Substitutions in a minibinder against a Fido domain protein

The target was a Fido domain-containing protein from Candidatus Woesearchaeota.

Target sequence: MYNLKDLVRMNQEIGESGQLRDSSSITFALSLTKQKKSWLYELSYLIRSMLIDHPFVDGNKRTAYILCCLYFEDHQFSFQDELLVKTVHVIAKKNIQDINKIGRMILKCLMNND

Starting binder sequence: MTREELEALAEAGRLTRSQARELARLWGREAERILREAPPDDDFERLRGFARVYRFYRIFLRSKALSGHPLSPEVRRRLQAVLGRFRV

All structures and outcomes here were predicted computationally, and none was tested by experiment.

The first mutant carried F44Q, and its predicted affinity came out even with that of the starting design. In helix 3 of the binder, F44 had rested against target V85, K86 and H89, whereas glutamine kept only H89. The ring's extra contacts apparently added little, and the starting design remained the parent.

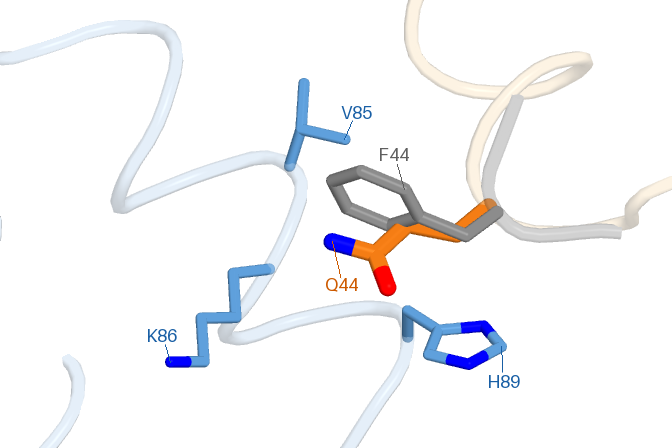
F44Q beside target V85, K86 and H89, with the old side chain gray, the new one orange and target residues blue. Here and below, any dashes link polar atoms that lie close in one sampled model; the description keeps to bonds found in a majority of the models.

With F56W, also in helix 3, the binder was predicted to hold the target more tightly. Neither phenylalanine nor tryptophan made a lasting target contact, so the interface offered no explanation. The larger ring may have helped the binder's own packing. This mutant became the parent.

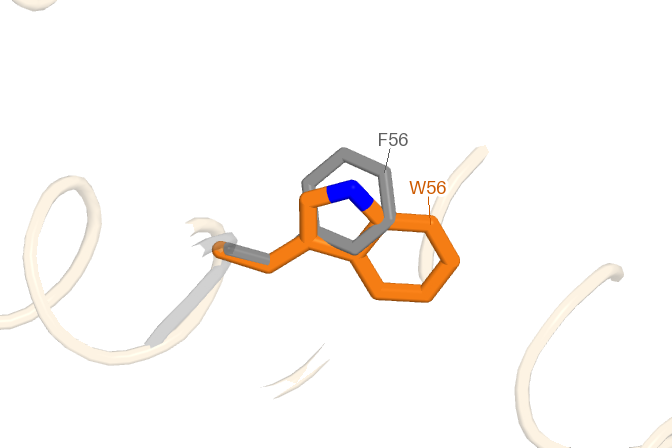
F56W, with no target residue near enough to draw.

Once G28L and L61R were introduced, the design became a tighter binder in the model. Position 28, in helix 2, stayed clear of the target. In helix 3, L61 had made no stable contact, while arginine grazed target E13 and L70. Elsewhere, binder R58 gained a salt bridge to target D81, and the backbone of binder F86 a hydrogen bond to target R62. Added positive charge may have suited the nearby acidic residues, but the two effects could not be separated. Both substitutions were carried forward.

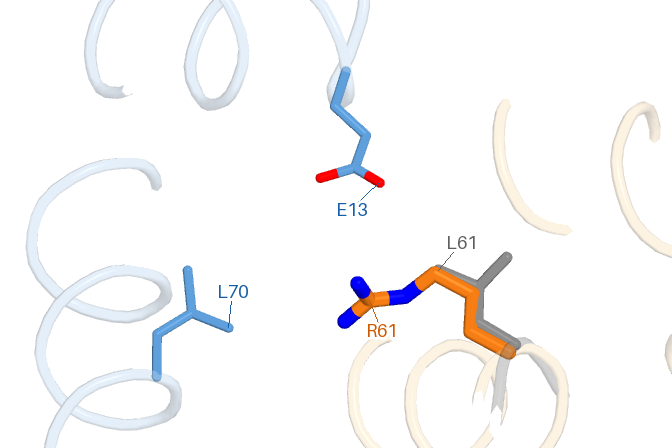
L61R with target E13 and L70.

Pairing Y57E with F86H caused a large loss in predicted binding, and the parent was kept. Binder Y57, in helix 3, had hydrogen-bonded to target E13; glutamate lost that contact and brought a like charge to the area. In the binder's terminal loop, H86 only brushed target R62, without the backbone hydrogen bond that F86 had made. Either loss could have been responsible.

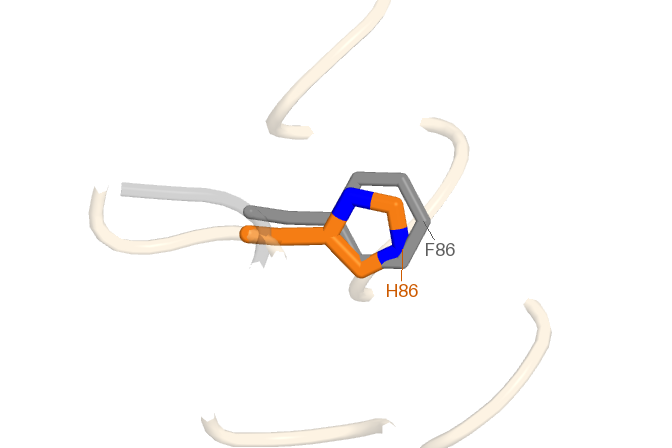
F86H, with no target residue close enough to show.

Together, L15I, K64P and S72G made the binder a better predicted partner for the target. These positions, in a loop, helix 4 and helix 5 respectively, had no persistent target contact before or after. The backbone of binder G84 gained a hydrogen bond to target R62, while binder R87 stopped packing against that arginine. Proline and glycine alter backbone preferences, so a shift in the binder's shape was plausible, though no single substitution could be credited. The triple mutant became the parent.

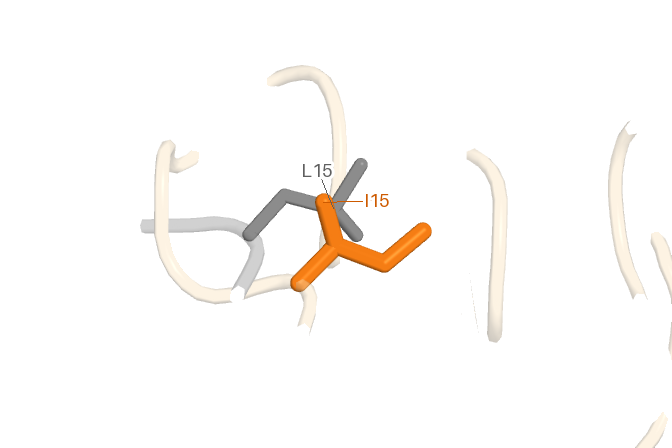
L15I, with no target residue within drawing range.

When the parent was given Y54E, it was predicted to bind less strongly. From helix 3, the tyrosine had lain across target Y65, I66 and C69, but glutamate reached only I66. Binder R55 also lost its salt bridge to target D81, and binder R58 its packing on target F79. A small charged group was probably a poor replacement for a ring on this largely nonpolar patch. The substitution was dropped.

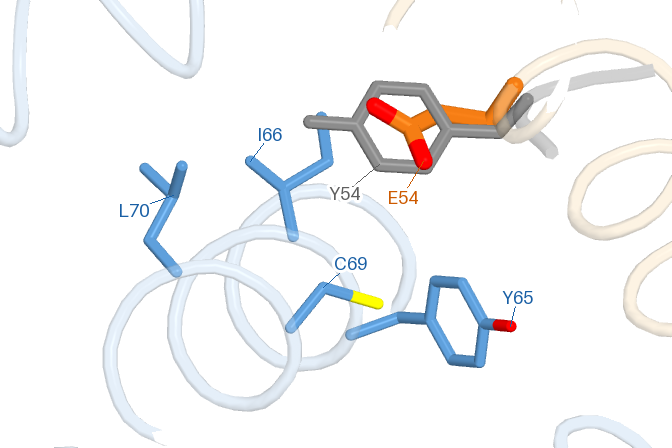
Y54E among target Y65, I66, C69 and L70.

The computed affinity of the F44D and Y54F mutant came out behind the parent's, so neither substitution was kept. F54 preserved the tyrosine's packing on target Y65, I66 and C69, while D44 touched only target H89, and several neighboring contacts rearranged. Glutamine had shed the same contacts at position 44 harmlessly, which left the aspartate's charge, its poor helix propensity or the missing tyrosine hydroxyl as possible causes.

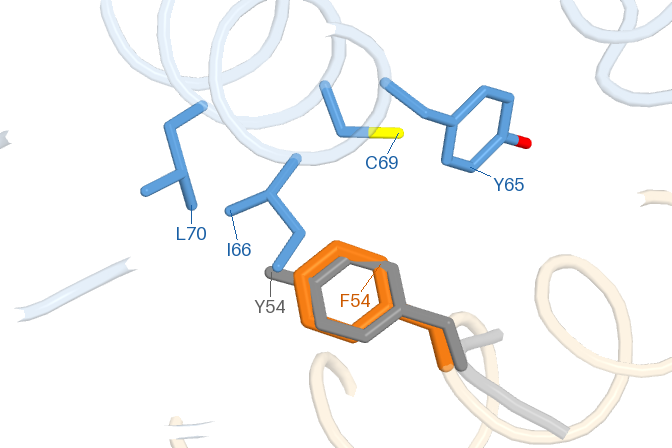
Y54F with target Y65, I66, C69 and L70.

With F44L, the binder appeared in the model to bind about as tightly as before. Leucine, like glutamine, held target H89 and let go of V85 and K86. The salt bridge from binder D43 to target K61 also disappeared, as did the bond from the binder's G84 backbone to target R62. Position 44 again seemed not to need a ring, and the parent stood.

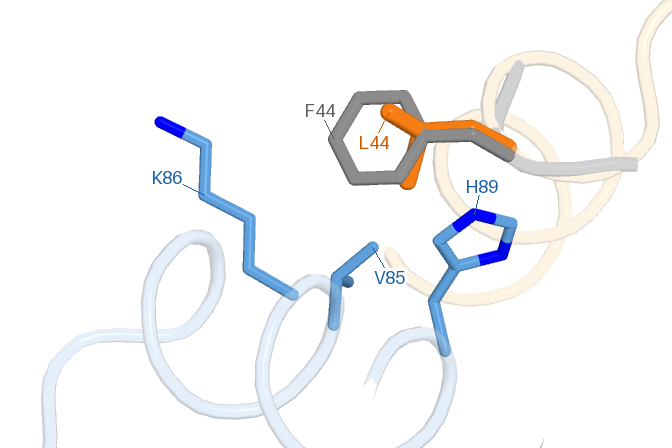
F44L next to target V85, K86 and H89.

Once R48Y and R62K were placed in the binder's helix 3, predicted binding became neither clearly tighter nor weaker. Y48 gave up the arginine's salt bridge to target E82 but packed on both E82 and V85. Binder K62 maintained the salt bridge to target E73, as another positive side chain might be expected to. New packing may have offset the lost charge pair. The parent was unchanged.

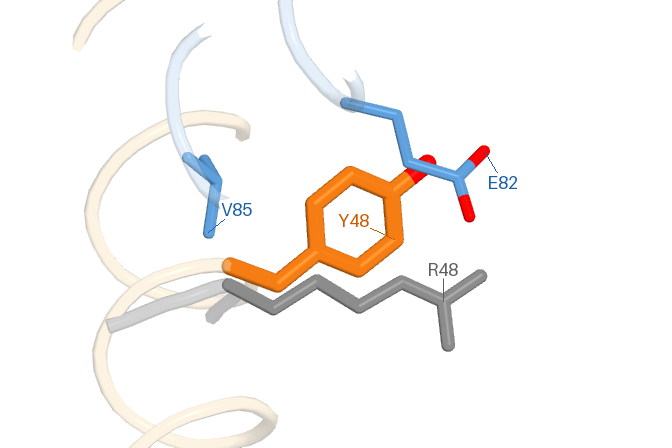
R48Y with target E82 and V85.

The combination of L47F and L83W brought a loss in modelled binding and was set aside. In helix 3, F47 kept the leucine's contacts with target V85, V88 and H89 and added K61, R62 and Y65. In helix 5, W83 packed on target E13 and I14 and hydrogen-bonded to the E13 backbone. However, the backbone at binder positions 83, 84 and 86 no longer bonded to target R62, and binder D43 lost target K61. The added bulk may have bought contact area by displacing well-aligned polar interactions.

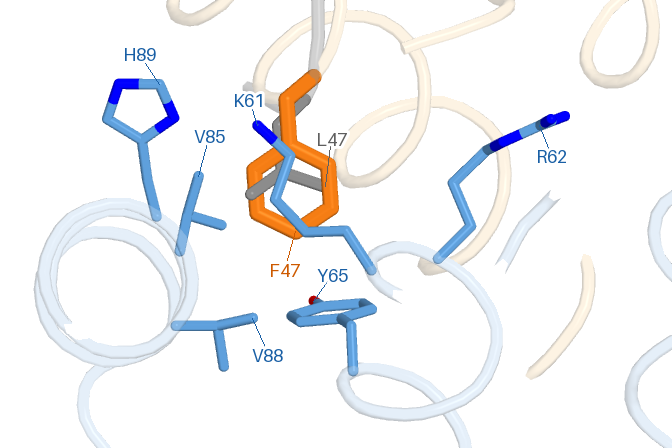
L47F amid target K61, R62, Y65, V85, V88 and H89.

Combining L47I and A51L in helix 3 made the binder far worse in predicted affinity, and both were discarded. Isoleucine retained target V85 but lost V88 and H89. Binder A51 had touched only target Y65, whereas leucine also reached D81 and V85. Meanwhile, binder F44, Y54 and R58 lost their packing on target H89, Y65 and C69, respectively. Branching near the backbone at 47, extra volume at 51, or both may have kept the helix from seating properly.

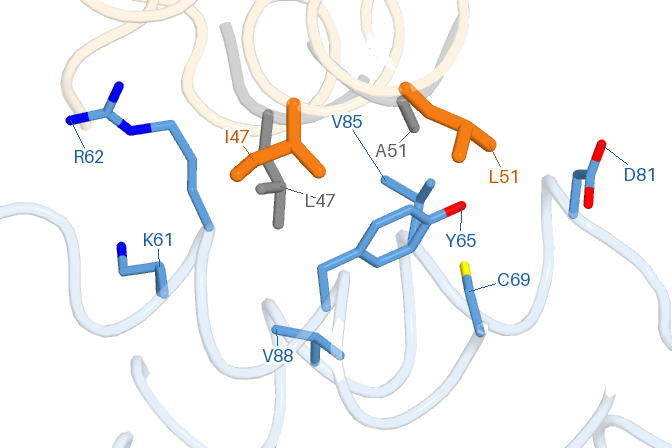
L47I and A51L with nearby target residues, including Y65, D81, V85 and V88.

When F50Y, R61K and Q80H were made together, the binder was expected to bind much less strongly, and the parent was retained. In helix 3, Y50 touched the same target residues as phenylalanine: I14, R62, Y65 and I66. Binder K61 formed a salt bridge with target E13, whereas the parent's arginine had by now paired with E73. In helix 5, H80 kept the glutamine's hydrogen bond to the target E13 backbone and added packing there. Binder Y57 lost its packing on E13, and binder L83 its backbone bond to target R62. Burying a hydroxyl at position 50 may have been costly, but these modest contact changes did not identify the cause.

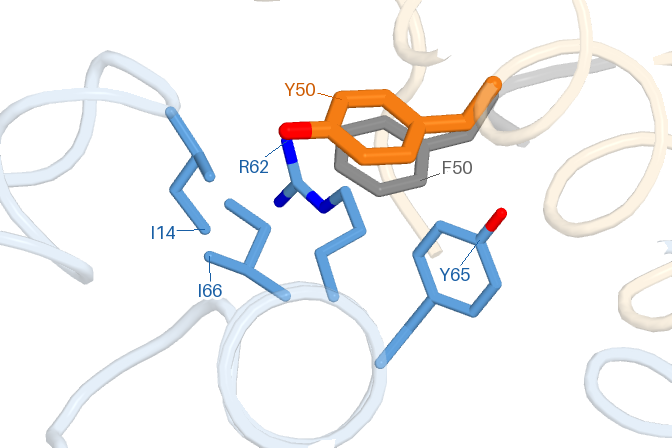
F50Y with target I14, R62, Y65 and I66.

The predicted affinity of the F50E mutant came out far behind the parent's. Glutamate stayed against target R62 but lost I14, Y65 and I66, and the binder's G84 backbone lost its bond to R62. Even with that arginine nearby, no salt bridge appeared. Taken with the tyrosine mutant, this suggested a site that preferred a large, wholly nonpolar side chain. F50 was kept.

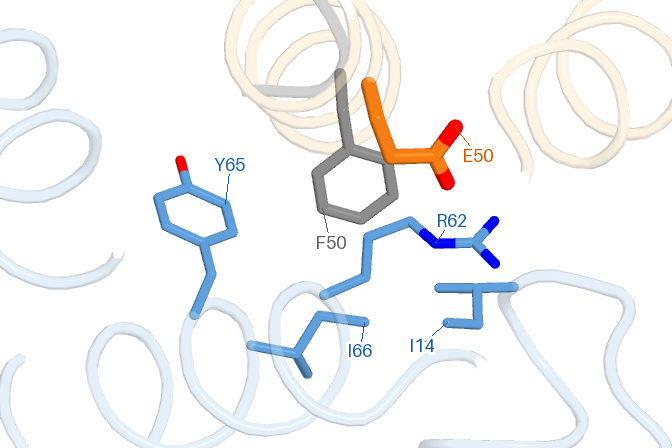
F50E against target I14, R62, Y65 and I66.

With F44K, the binder was computed to hold the target about as tightly as the parent, which stayed in place. Lysine touched only target H89, while binder L47 and R48 lost packing on target H89 and E82, respectively. Polar, aliphatic and positive side chains had now all been tolerated here, with only the aspartate-containing double mutant faring worse.

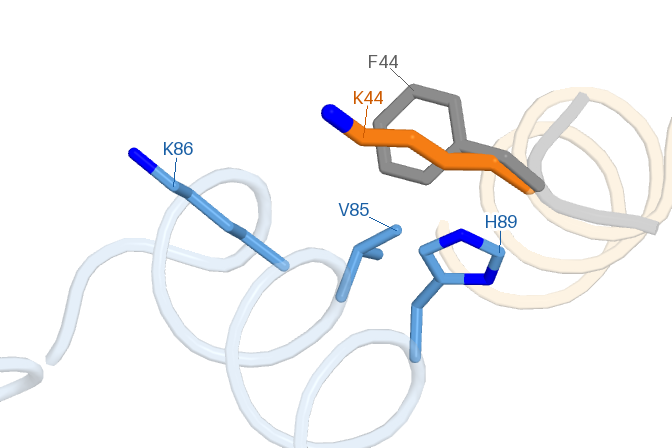
F44K near target V85, K86 and H89.

Once R55Q and F86I were introduced, the binder was no tighter or weaker by prediction, and neither was adopted. In helix 3, Q55 traded a salt bridge with target D81 for packing on it and a hydrogen bond to target Y65. In the loop, I86 preserved the backbone bond to target R62. That bond therefore did not require an aromatic side chain, although it had been absent in the histidine mutant.

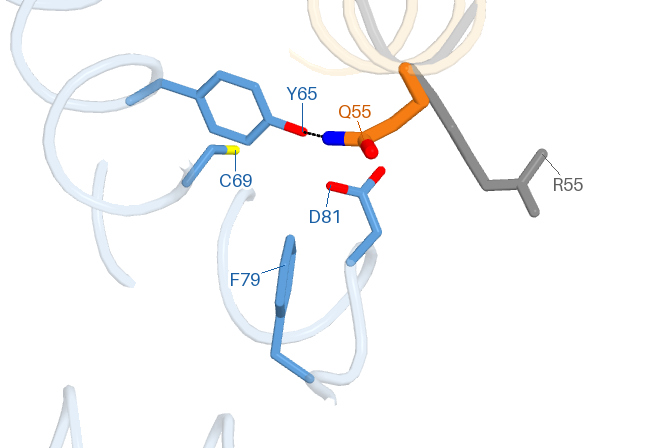
R55Q with target Y65, C69, F79 and D81.

R87Y, in the binder's terminal loop, made no appreciable difference to predicted binding. The arginine had formed salt bridges with target E16 and D58 but also sat near the like charge of target R62. Tyrosine lost the bridges and only skimmed R62. Attraction and repulsion may have roughly cancelled in the parent, which was kept.

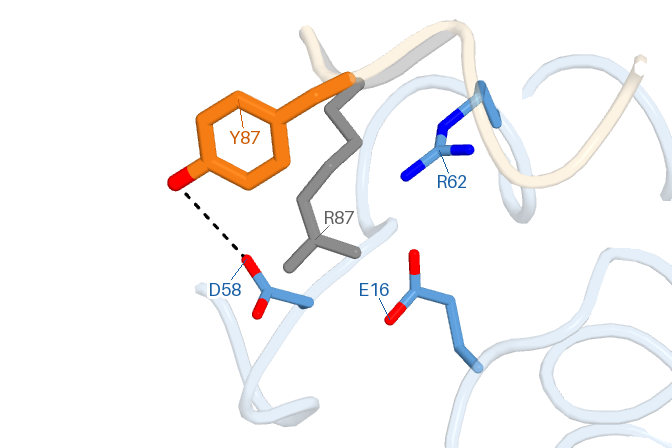
R87Y with target E16, D58 and R62.

A24S in helix 2 and R46L in helix 3 left the binder's modelled affinity about the same. Neither position engaged the target consistently in either form, which probably explained the tolerance. Binder L47 gained packing on target K61 and binder R61 a salt bridge to target E13, while binder R55 lost its bridge to target D81. The pair was not carried forward.

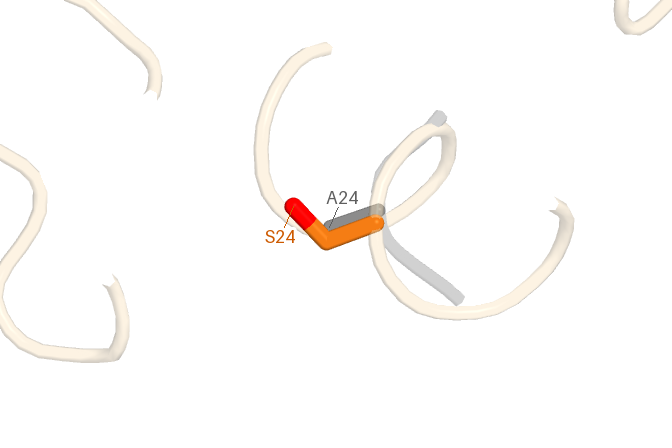
A24S, with no target residue near enough to appear.

The best design overall carried L15I, G28L, F56W, L61R, K64P and S72G. It was predicted to bind far better than the starting design, with a confidently modelled interface, although of these positions only 61 touched the target.

Final binder sequence: MTREELEALAEAGRITRSQARELARLWLREAERILREAPPDDDFERLRGFARVYRWYRIFRRSPALSGHPLGPEVRRRLQAVLGRFRV

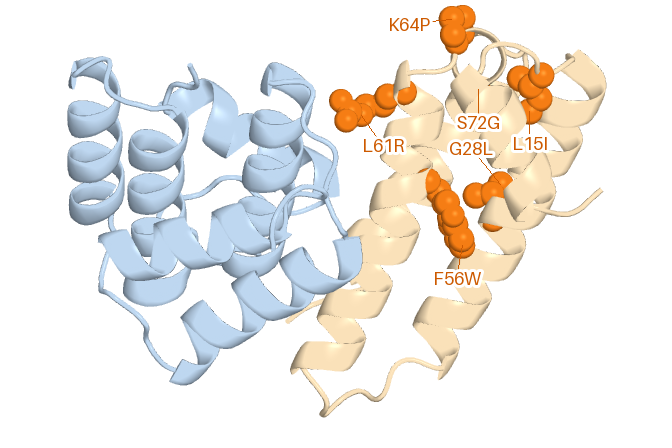
The final complex, with the target pale blue, the binder pale orange and side chains that differ from the start as orange spheres.

For this target, the predictions favored a closely fitted nonpolar face on the binder's helix 3. That meant phenylalanine at 50 against target I14, R62, Y65 and I66, and tyrosine at 54 over target Y65, I66 and C69. Leucine at 47 against target V85, V88 and H89 and a small alanine at 51 also seemed preferred, though they were varied only in combinations. Around this core, the favored design placed positive residues at 58, 61 and 62 toward target E73, with R58 also reaching D81. It set Y57 and Q80 against target E13, and the backbone at 83, 84 and 86 against target R62.

The predictions left more freedom at binder positions 44, 48, 55 and 87, where losing packing or a salt bridge could be tolerated. They disfavored glutamate at 50 or 54 and, less certainly, an acid at 44 or 57, a hydroxyl at 50, and extra bulk at 47, 51 or 83. The predicted gains came largely with changes away from the target that left the core side chains intact.